# Editing a nanobody against a bacterial cupin

The target is a bacterial cupin type-2 domain-containing protein.

Target sequence: MDPKHGNLFADVPVGAPDEIFQPLLERKGLKIERIISNGQASPPGFWYDSPQDEWVMVVSGSAGIECEGDTAPRVMRPGDWLHVPAHCRHRVAWTDGGEPTVWLAVHCDAA

Starting nanobody (VHH), numbered sequentially along the chain: QVQLVESGGGLVQAGGSLRLSCAASGSTSSIQVEGWYRQAPGKQRELVAAIRKGGLPGYADSVKGRFTLSRDNAKNTVYLQMNSLKPEDTAVYYCNVRGYGGYWGQGTQVTVSS

The predicted pose of the binder on its target:
Amino acid sequence: MDPKHGNLFADVPVGAPDEIFQPLLERKGLKIERIISNGQASPPGFWYDSPQDEWVMVVSGSAGIECEGDTAPRVMRPGDWLHVPAHCRHRVAWTDGGEPTVWLAVHCDAA
Amino acid sequence: QVQLVESGGGLVQAGGSLRLSCAASGSTSSIQVEGWYRQAPGKQRELVAAIRKGGLPGYADSVKGRFTLSRDNAKNTVYLQMNSLKPEDTAVYYCNVRGYGGYWGQGTQVTVSS
């Protein structure tokens, strides 16, 4: 298997109309991906639900993540991370309106 | 590049059912999110249902319990089963996929008569 490398800040489109999802490493039970948001957020009432754990970090930009049961979105700034356990429903309440938000997300099988 | 072909739209009486299909071809291994949007005349396009690769489907409140999103991995096809249709479901329905870029189908008309 040949080594691969990259930079999370390379080729970050500004103003893309849809979020961009780029797997960096994917194998059974594990996915590491870069996500790029340009102001996109989850529509009202929409919740993600995954059988895998997710560890997600904001690398640049900013966002608000709401987990089911929260009273308000959790504000995420560069360097902030959040572990979302399997089947914990969550949504992106907002992403930065003035610059792209770059996320690093790790999905792995639950214990 | 990904090409999307929608089918299954048409005219149906209120209370009826339709099944929309979206067949993907091309660089389909890059797809990470798949879903359906709709746009009624004079309205903004709205998300109806979506699924992330490996996740469970999510639905807009207006369609929960009536619509079901499913996927046939062998055919690279996503389905939207629409039951108990209402006149307010009348719209052009668009398939959308996202990964390294975003791709949209041409749209398929759904008309629900009272």

All structures and binding effects here come from computation rather than measurement.

## Candidate 1: G54Y

With G54Y in CDR2, computed binding goes down. The binder's Gly54 only grazes the target's Pro51, and tyrosine adds just a faint touch on Glu26. The ring finds little to pack against, and the loop may miss glycine's flexibility.

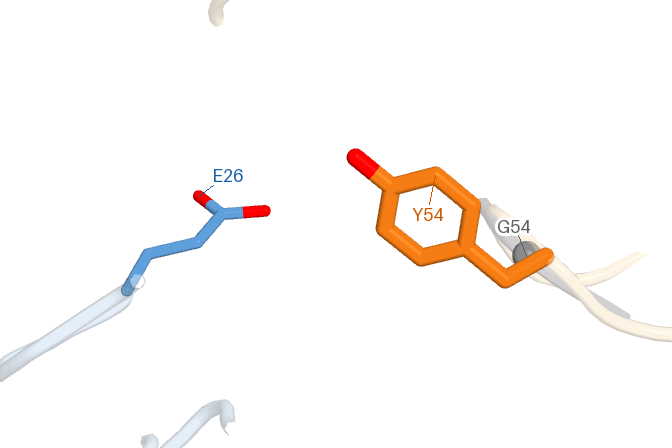
G54Y near the target's Glu26, with the old side chain gray, the new one orange and target residues blue. Only one of the repeated predictions is pictured each time, with dashes for its possible hydrogen bonds; the text counts only contacts that most of the models share.

## Candidate 2: G102L

The CDR3 edit G102L lowers computed binding. Glycine brushes the target's Asp18, whereas leucine packs against both Pro17 and Asp18. Added contact is not enough, perhaps because a greasy side chain is a poor partner for a carboxylate.

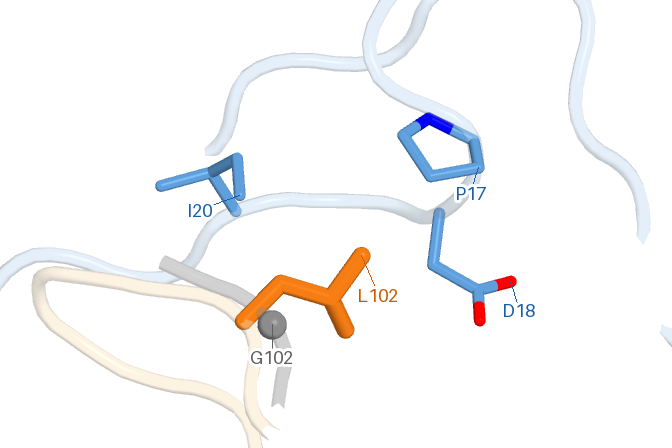
G102L with the target's Pro17, Asp18 and Ile20.

## Candidate 3: G54R and G58T

When CDR2 takes both G54R and G58T, computed binding drops sharply. The glycines lie lightly against the target, Gly54 at Pro51 and Gly58 at Phe46 and Trp47. The variant has no reliable pose, so crowding is only a guess, and neither edit can be singled out.

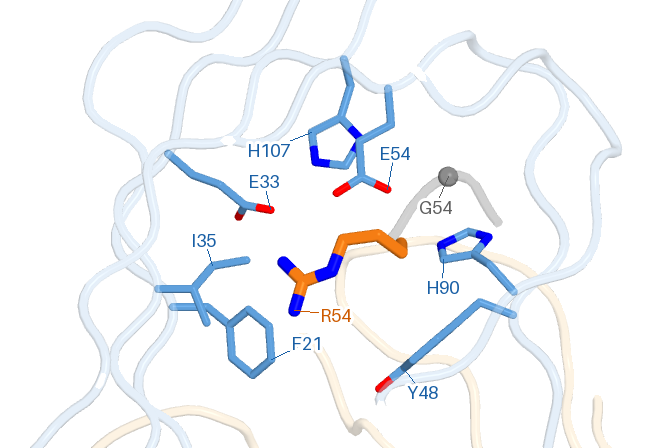
G54R laid onto the earlier design's pose, with target residues including Glu33, Tyr48 and Glu54.

## Candidate 4: G55W and G102S

Pairing G55W in CDR2 with G102S in CDR3 raises computed binding, and this becomes the running best. The binder's Gly55 hardly reaches the target's Asp49 and Pro51. Tryptophan packs along Tyr48 through Pro51, meets His90 and His107, and hydrogen-bonds to Ser50, apparently filling unused space.

The binder's Ser102 hydrogen-bonds to the target's Asp18, which neither a glycine nor a leucine side chain can do. Either edit, or both, could supply the gain.

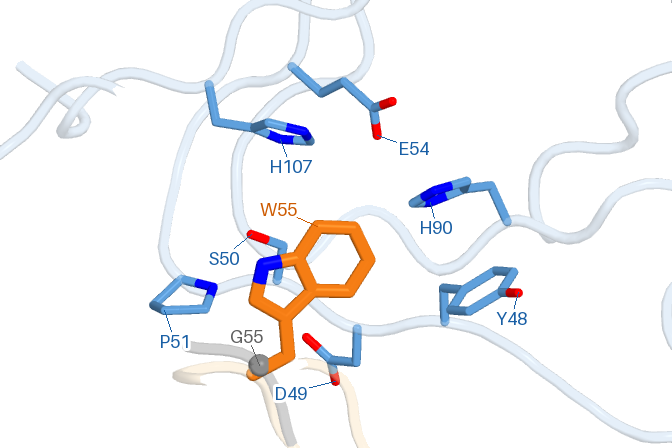
G55W among the target's Tyr48, Asp49, Ser50, Pro51, His90 and His107.

## Candidate 5: R52W

R52W, in CDR2, sends computed binding steeply down. Arginine forms a salt bridge with the target's Glu33 and packs on Phe21 and Tyr48, despite the like charge of nearby Lys31. Tryptophan yields no trustworthy pose, and a rigid, neutral ring could not supply that salt bridge.

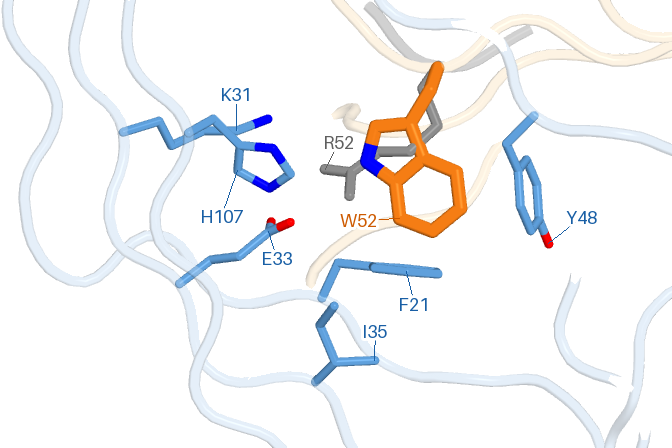
R52W with the target's Phe21, Lys31, Glu33 and Tyr48.

## Candidate 6: Y59L and R98H

Computed binding falls with Y59L in CDR2 and R98H in CDR3. Leucine keeps tyrosine's light touch on the target's Gly45 but not on Phe46. Histidine packs on the target's Asp18, as arginine does, and adds Phe21, but it is mostly uncharged.

Elsewhere, the binder's Gln32, Arg52 and Lys64 lose contacts with the target's Pro23, Tyr48 and Gly45, respectively. The cost may be spread across the interface.

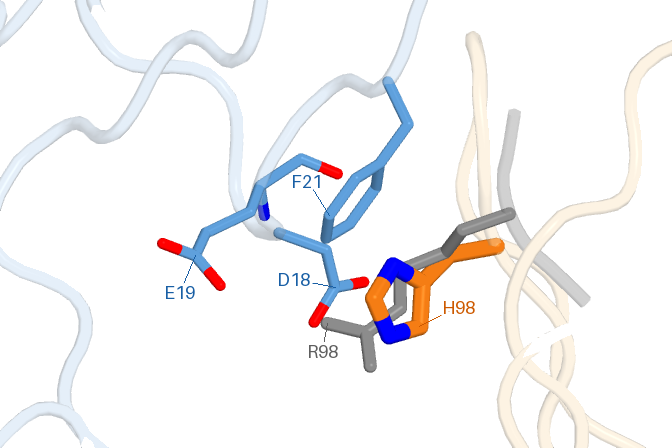
R98H beside the target's Asp18, Glu19 and Phe21.

## Candidate 7: Y100D

Y100D in CDR3 leaves computed binding about level, and the running best stands. Tyrosine packs on the target's Gln22 and Pro23, while aspartate merely skims Ile20, Phe21 and Gln22. The ring's packing seems to contribute little overall.

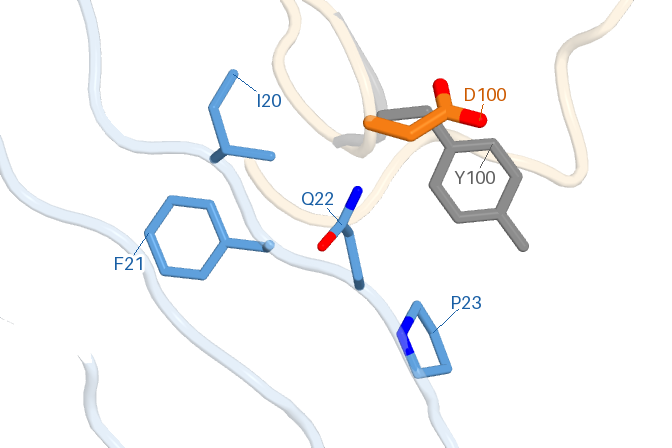
Y100D along the target's Ile20, Phe21, Gln22 and Pro23.

## Candidate 8: R98K

With R98K, computed binding goes up, and the edit is carried forward. Lysine retains arginine's packing on the target's Asp18 and also reaches Phe21. Histidine makes those contacts too, but lysine keeps a positive charge near the aspartate, and its slimmer tip may fit better than arginine's.

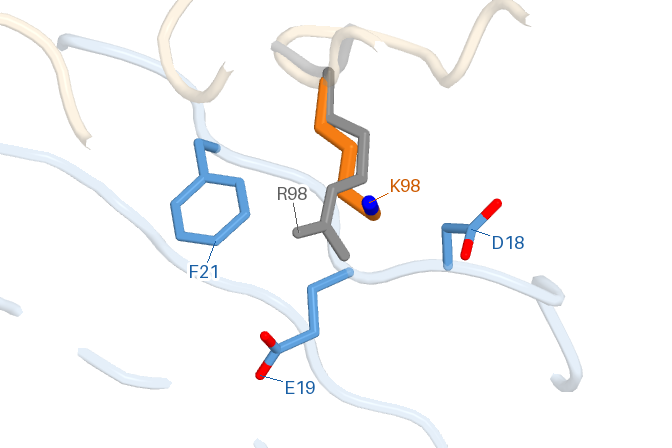
R98K beside the target's Asp18, Glu19 and Phe21.

## Candidate 9: R52P and L56N

Together, the CDR2 edits R52P and L56N cut computed binding severely. Proline still packs on the target's Tyr48 but gives up Phe21 and the Glu33 salt bridge. Asparagine preserves leucine's packing and backbone hydrogen bond with the target's Asp49 and adds another hydrogen bond to it. The lost arginine contacts are a plausible cause, though the pair does not isolate them.

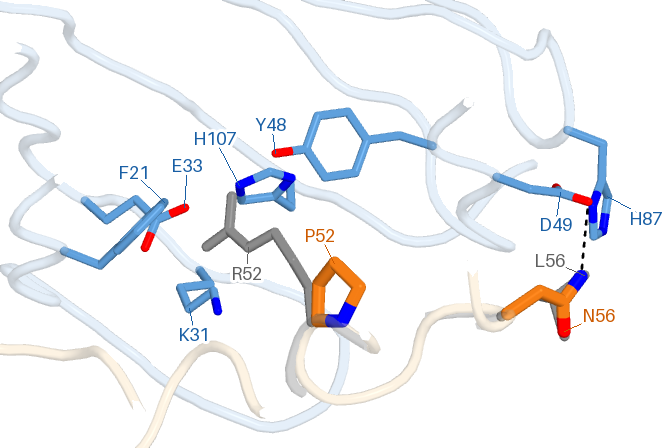
R52P and L56N with the target's Phe21, Glu33, Tyr48 and Asp49.

## Candidate 10: Y100V

Y100V lifts computed binding and joins the running best. Valine keeps the packing on the target's Gln22 and lets go of Pro23. The contacts alone do not explain the gain. A compact, beta-branched residue may suit the extended backbone beside this target strand.

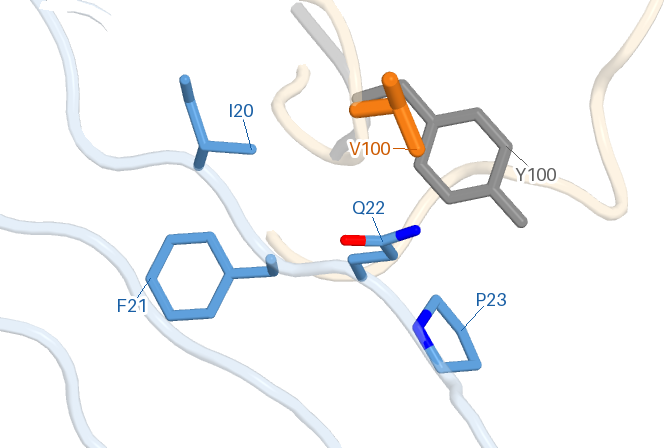
Y100V along the target's Ile20, Phe21, Gln22 and Pro23.

## Candidate 11: R52K and V100F

Combining R52K with V100F brings computed binding down. Lysine keeps the Glu33 salt bridge and Phe21 packing on the target but loses Tyr48, and the binder's Trp55 slips off the target's Pro51. Phenylalanine regains the target's Pro23, a contact already shown to be dispensable. Charge alone may not replace arginine, although the returning ring could also be responsible.

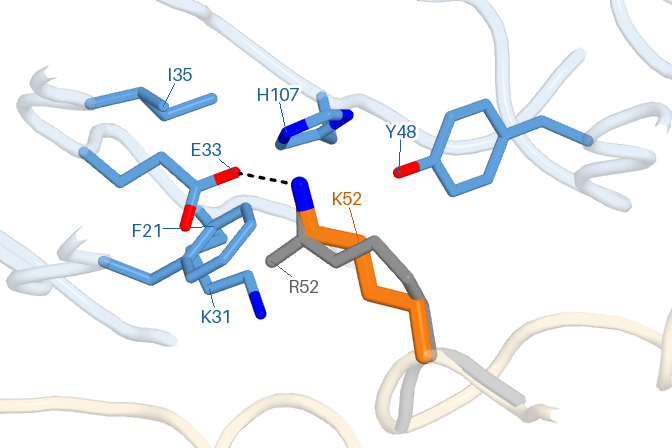
R52K with the target's Phe21, Lys31, Glu33 and Tyr48.

## Candidate 12: G99H

After G99H in CDR3, computed binding plunges. Both residues form a backbone hydrogen bond with the target's Phe21, so the contacts offer no explanation. The loop may need a backbone shape that glycine adopts most easily.

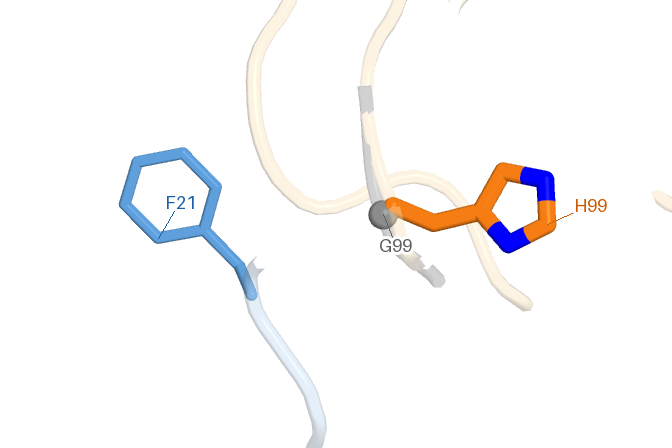
G99H next to the target's Phe21.

## Candidate 13: V33F and G101E

V33F in CDR1 and G101E in CDR3 push computed binding up, and both enter the running best. Like valine, phenylalanine packs on the target's Phe21, now offering an aromatic partner. Neither glycine nor glutamate at binder position 101 touches the target steadily. The framework's Trp104 also gains a hydrogen bond to the target's Asp18, so some benefit may be indirect, and neither edit can claim it alone.

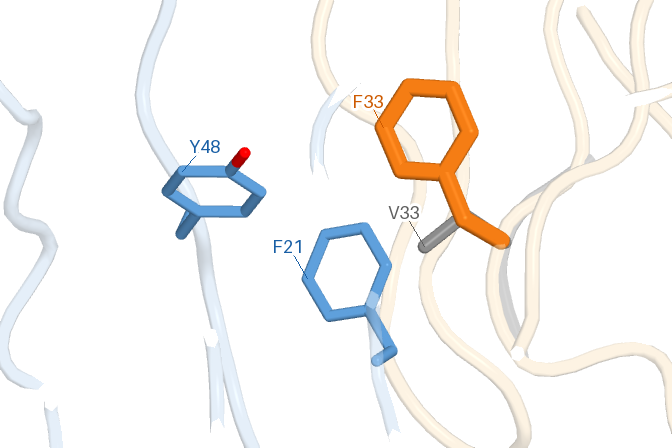
V33F with the target's Phe21 and Tyr48.

## Candidate 14: K53Y and W55F

Computed binding goes far down with K53Y and W55F in CDR2. Lysine only brushes the target's Glu26 and Lys31, whereas tyrosine packs on Lys31 and Glu33 and hydrogen-bonds to the latter. Phenylalanine keeps the target's His107 and meets Gln52, but abandons Tyr48 through Pro51, including the Ser50 hydrogen bond. That loss could outweigh tyrosine's gains, or tyrosine could itself disturb the site around Glu33.

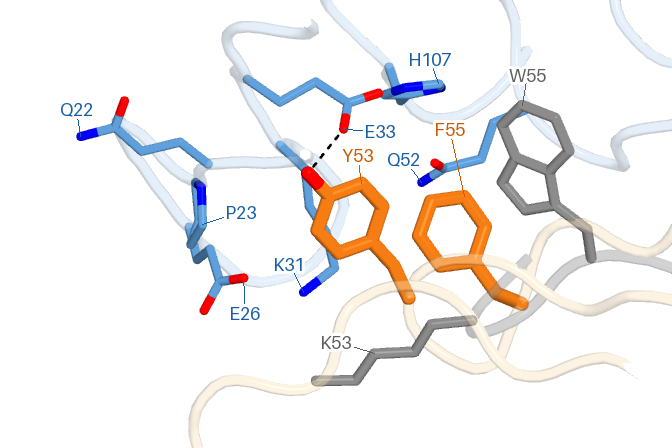
W55F and K53Y with the target's Lys31, Glu33, Gln52 and His107.

## Candidate 15: R52P

On its own, R52P reduces computed binding. Proline again holds only the target's Tyr48, losing Phe21 and Glu33, and the binder's Trp55 parts from the target's Pro51. The drop is smaller than in candidate 9, but the running best has changed since, so the difference cannot be pinned on L56N.

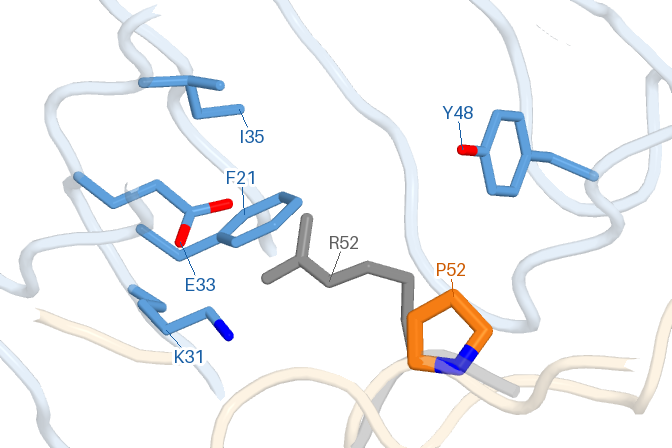
R52P with the target's Phe21, Glu33 and Tyr48.

## Candidate 16: R52N

R52N causes a large fall in computed binding. Asparagine retains the target's Phe21 but loses Tyr48 and the Glu33 salt bridge, and the nanobody settles into a different pose. This suggests that arginine's reach and charge help set the binder's orientation.

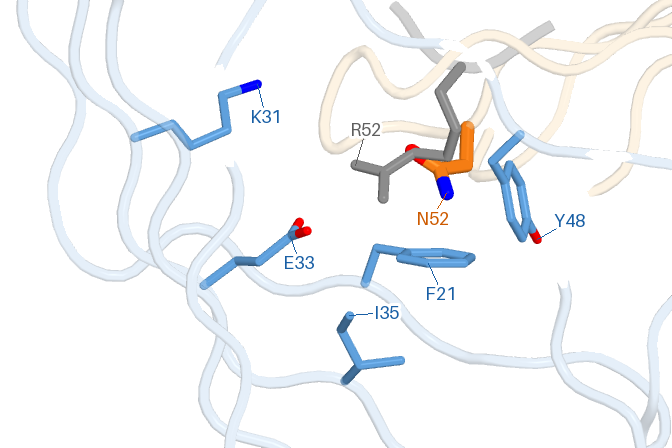
R52N with the target's Phe21, Glu33 and Tyr48.

## Candidate 17: W55D and K98E

With W55D and K98E, computed binding sinks heavily. Aspartate keeps the target's Asp49 and Ser50, including the hydrogen bond, but loses Tyr48, Pro51 and His107. Glutamate packs where lysine does, placing a negative charge against the target's Asp18. The binder's Arg52 also switches its salt bridge from the target's Glu33 to Glu54. Lost packing and repulsion probably both matter.

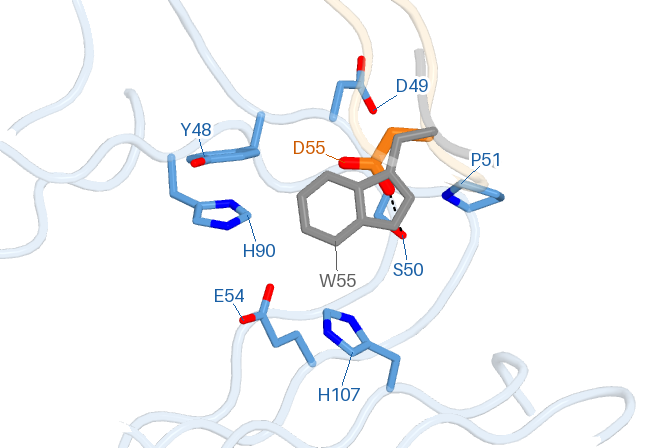
W55D among the target's Tyr48, Asp49, Ser50, Pro51 and His107.

## What this target wants from a binder

The overall best is candidate 13, carrying V33F, G55W, R98K, Y100V, G101E and G102S. Its computed binding is far above that of the start, and its interface is predicted with confidence.

Final sequence: QVQLVESGGGLVQAGGSLRLSCAASGSTSSIQFEGWYRQAPGKQRELVAAIRKGWLPGYADSVKGRFTLSRDNAKNTVYLQMNSLKPEDTAVYYCNVKGVESYWGQGTQVTVSS

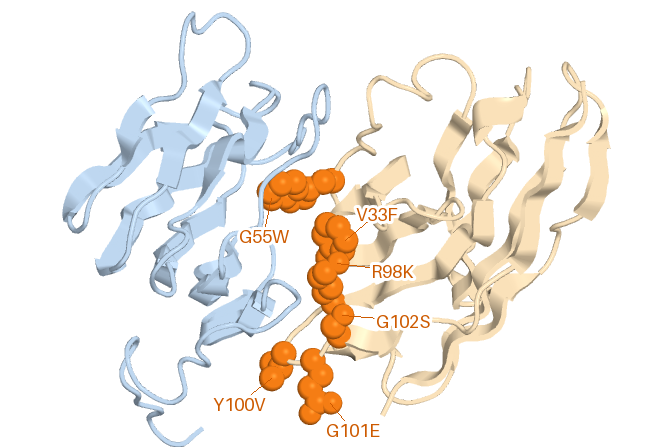
The final complex, with the target pale blue, the binder pale orange and side chains that differ from the start as orange spheres.

In CDR2, the predictions favor Arg52, which pairs with the target's Glu33 while packing on Phe21 and Tyr48. They also favor a large ring, Trp55, against the target's Tyr48 through Pro51 and His107, though it is only tested alongside other edits. The binder's Leu56 backbone holds the target's Asp49, while its Leu47 and Ala50 cover the target's Phe46.

Around the target's Phe21, the favored binder has Gln32, an aromatic Phe33, and Gly99 with a compact Val100, these last two making backbone hydrogen bonds. Near the target's Asp18, it offers a positive Lys98 and the hydrogen-bond donors Ser102 and Trp104.

The predictions argue against replacing the binder's Arg52 or shrinking Trp55, against bulk at binder positions 54, 99 and 102, and against a negative charge at 98. Extra contacts alone do not reliably raise computed binding.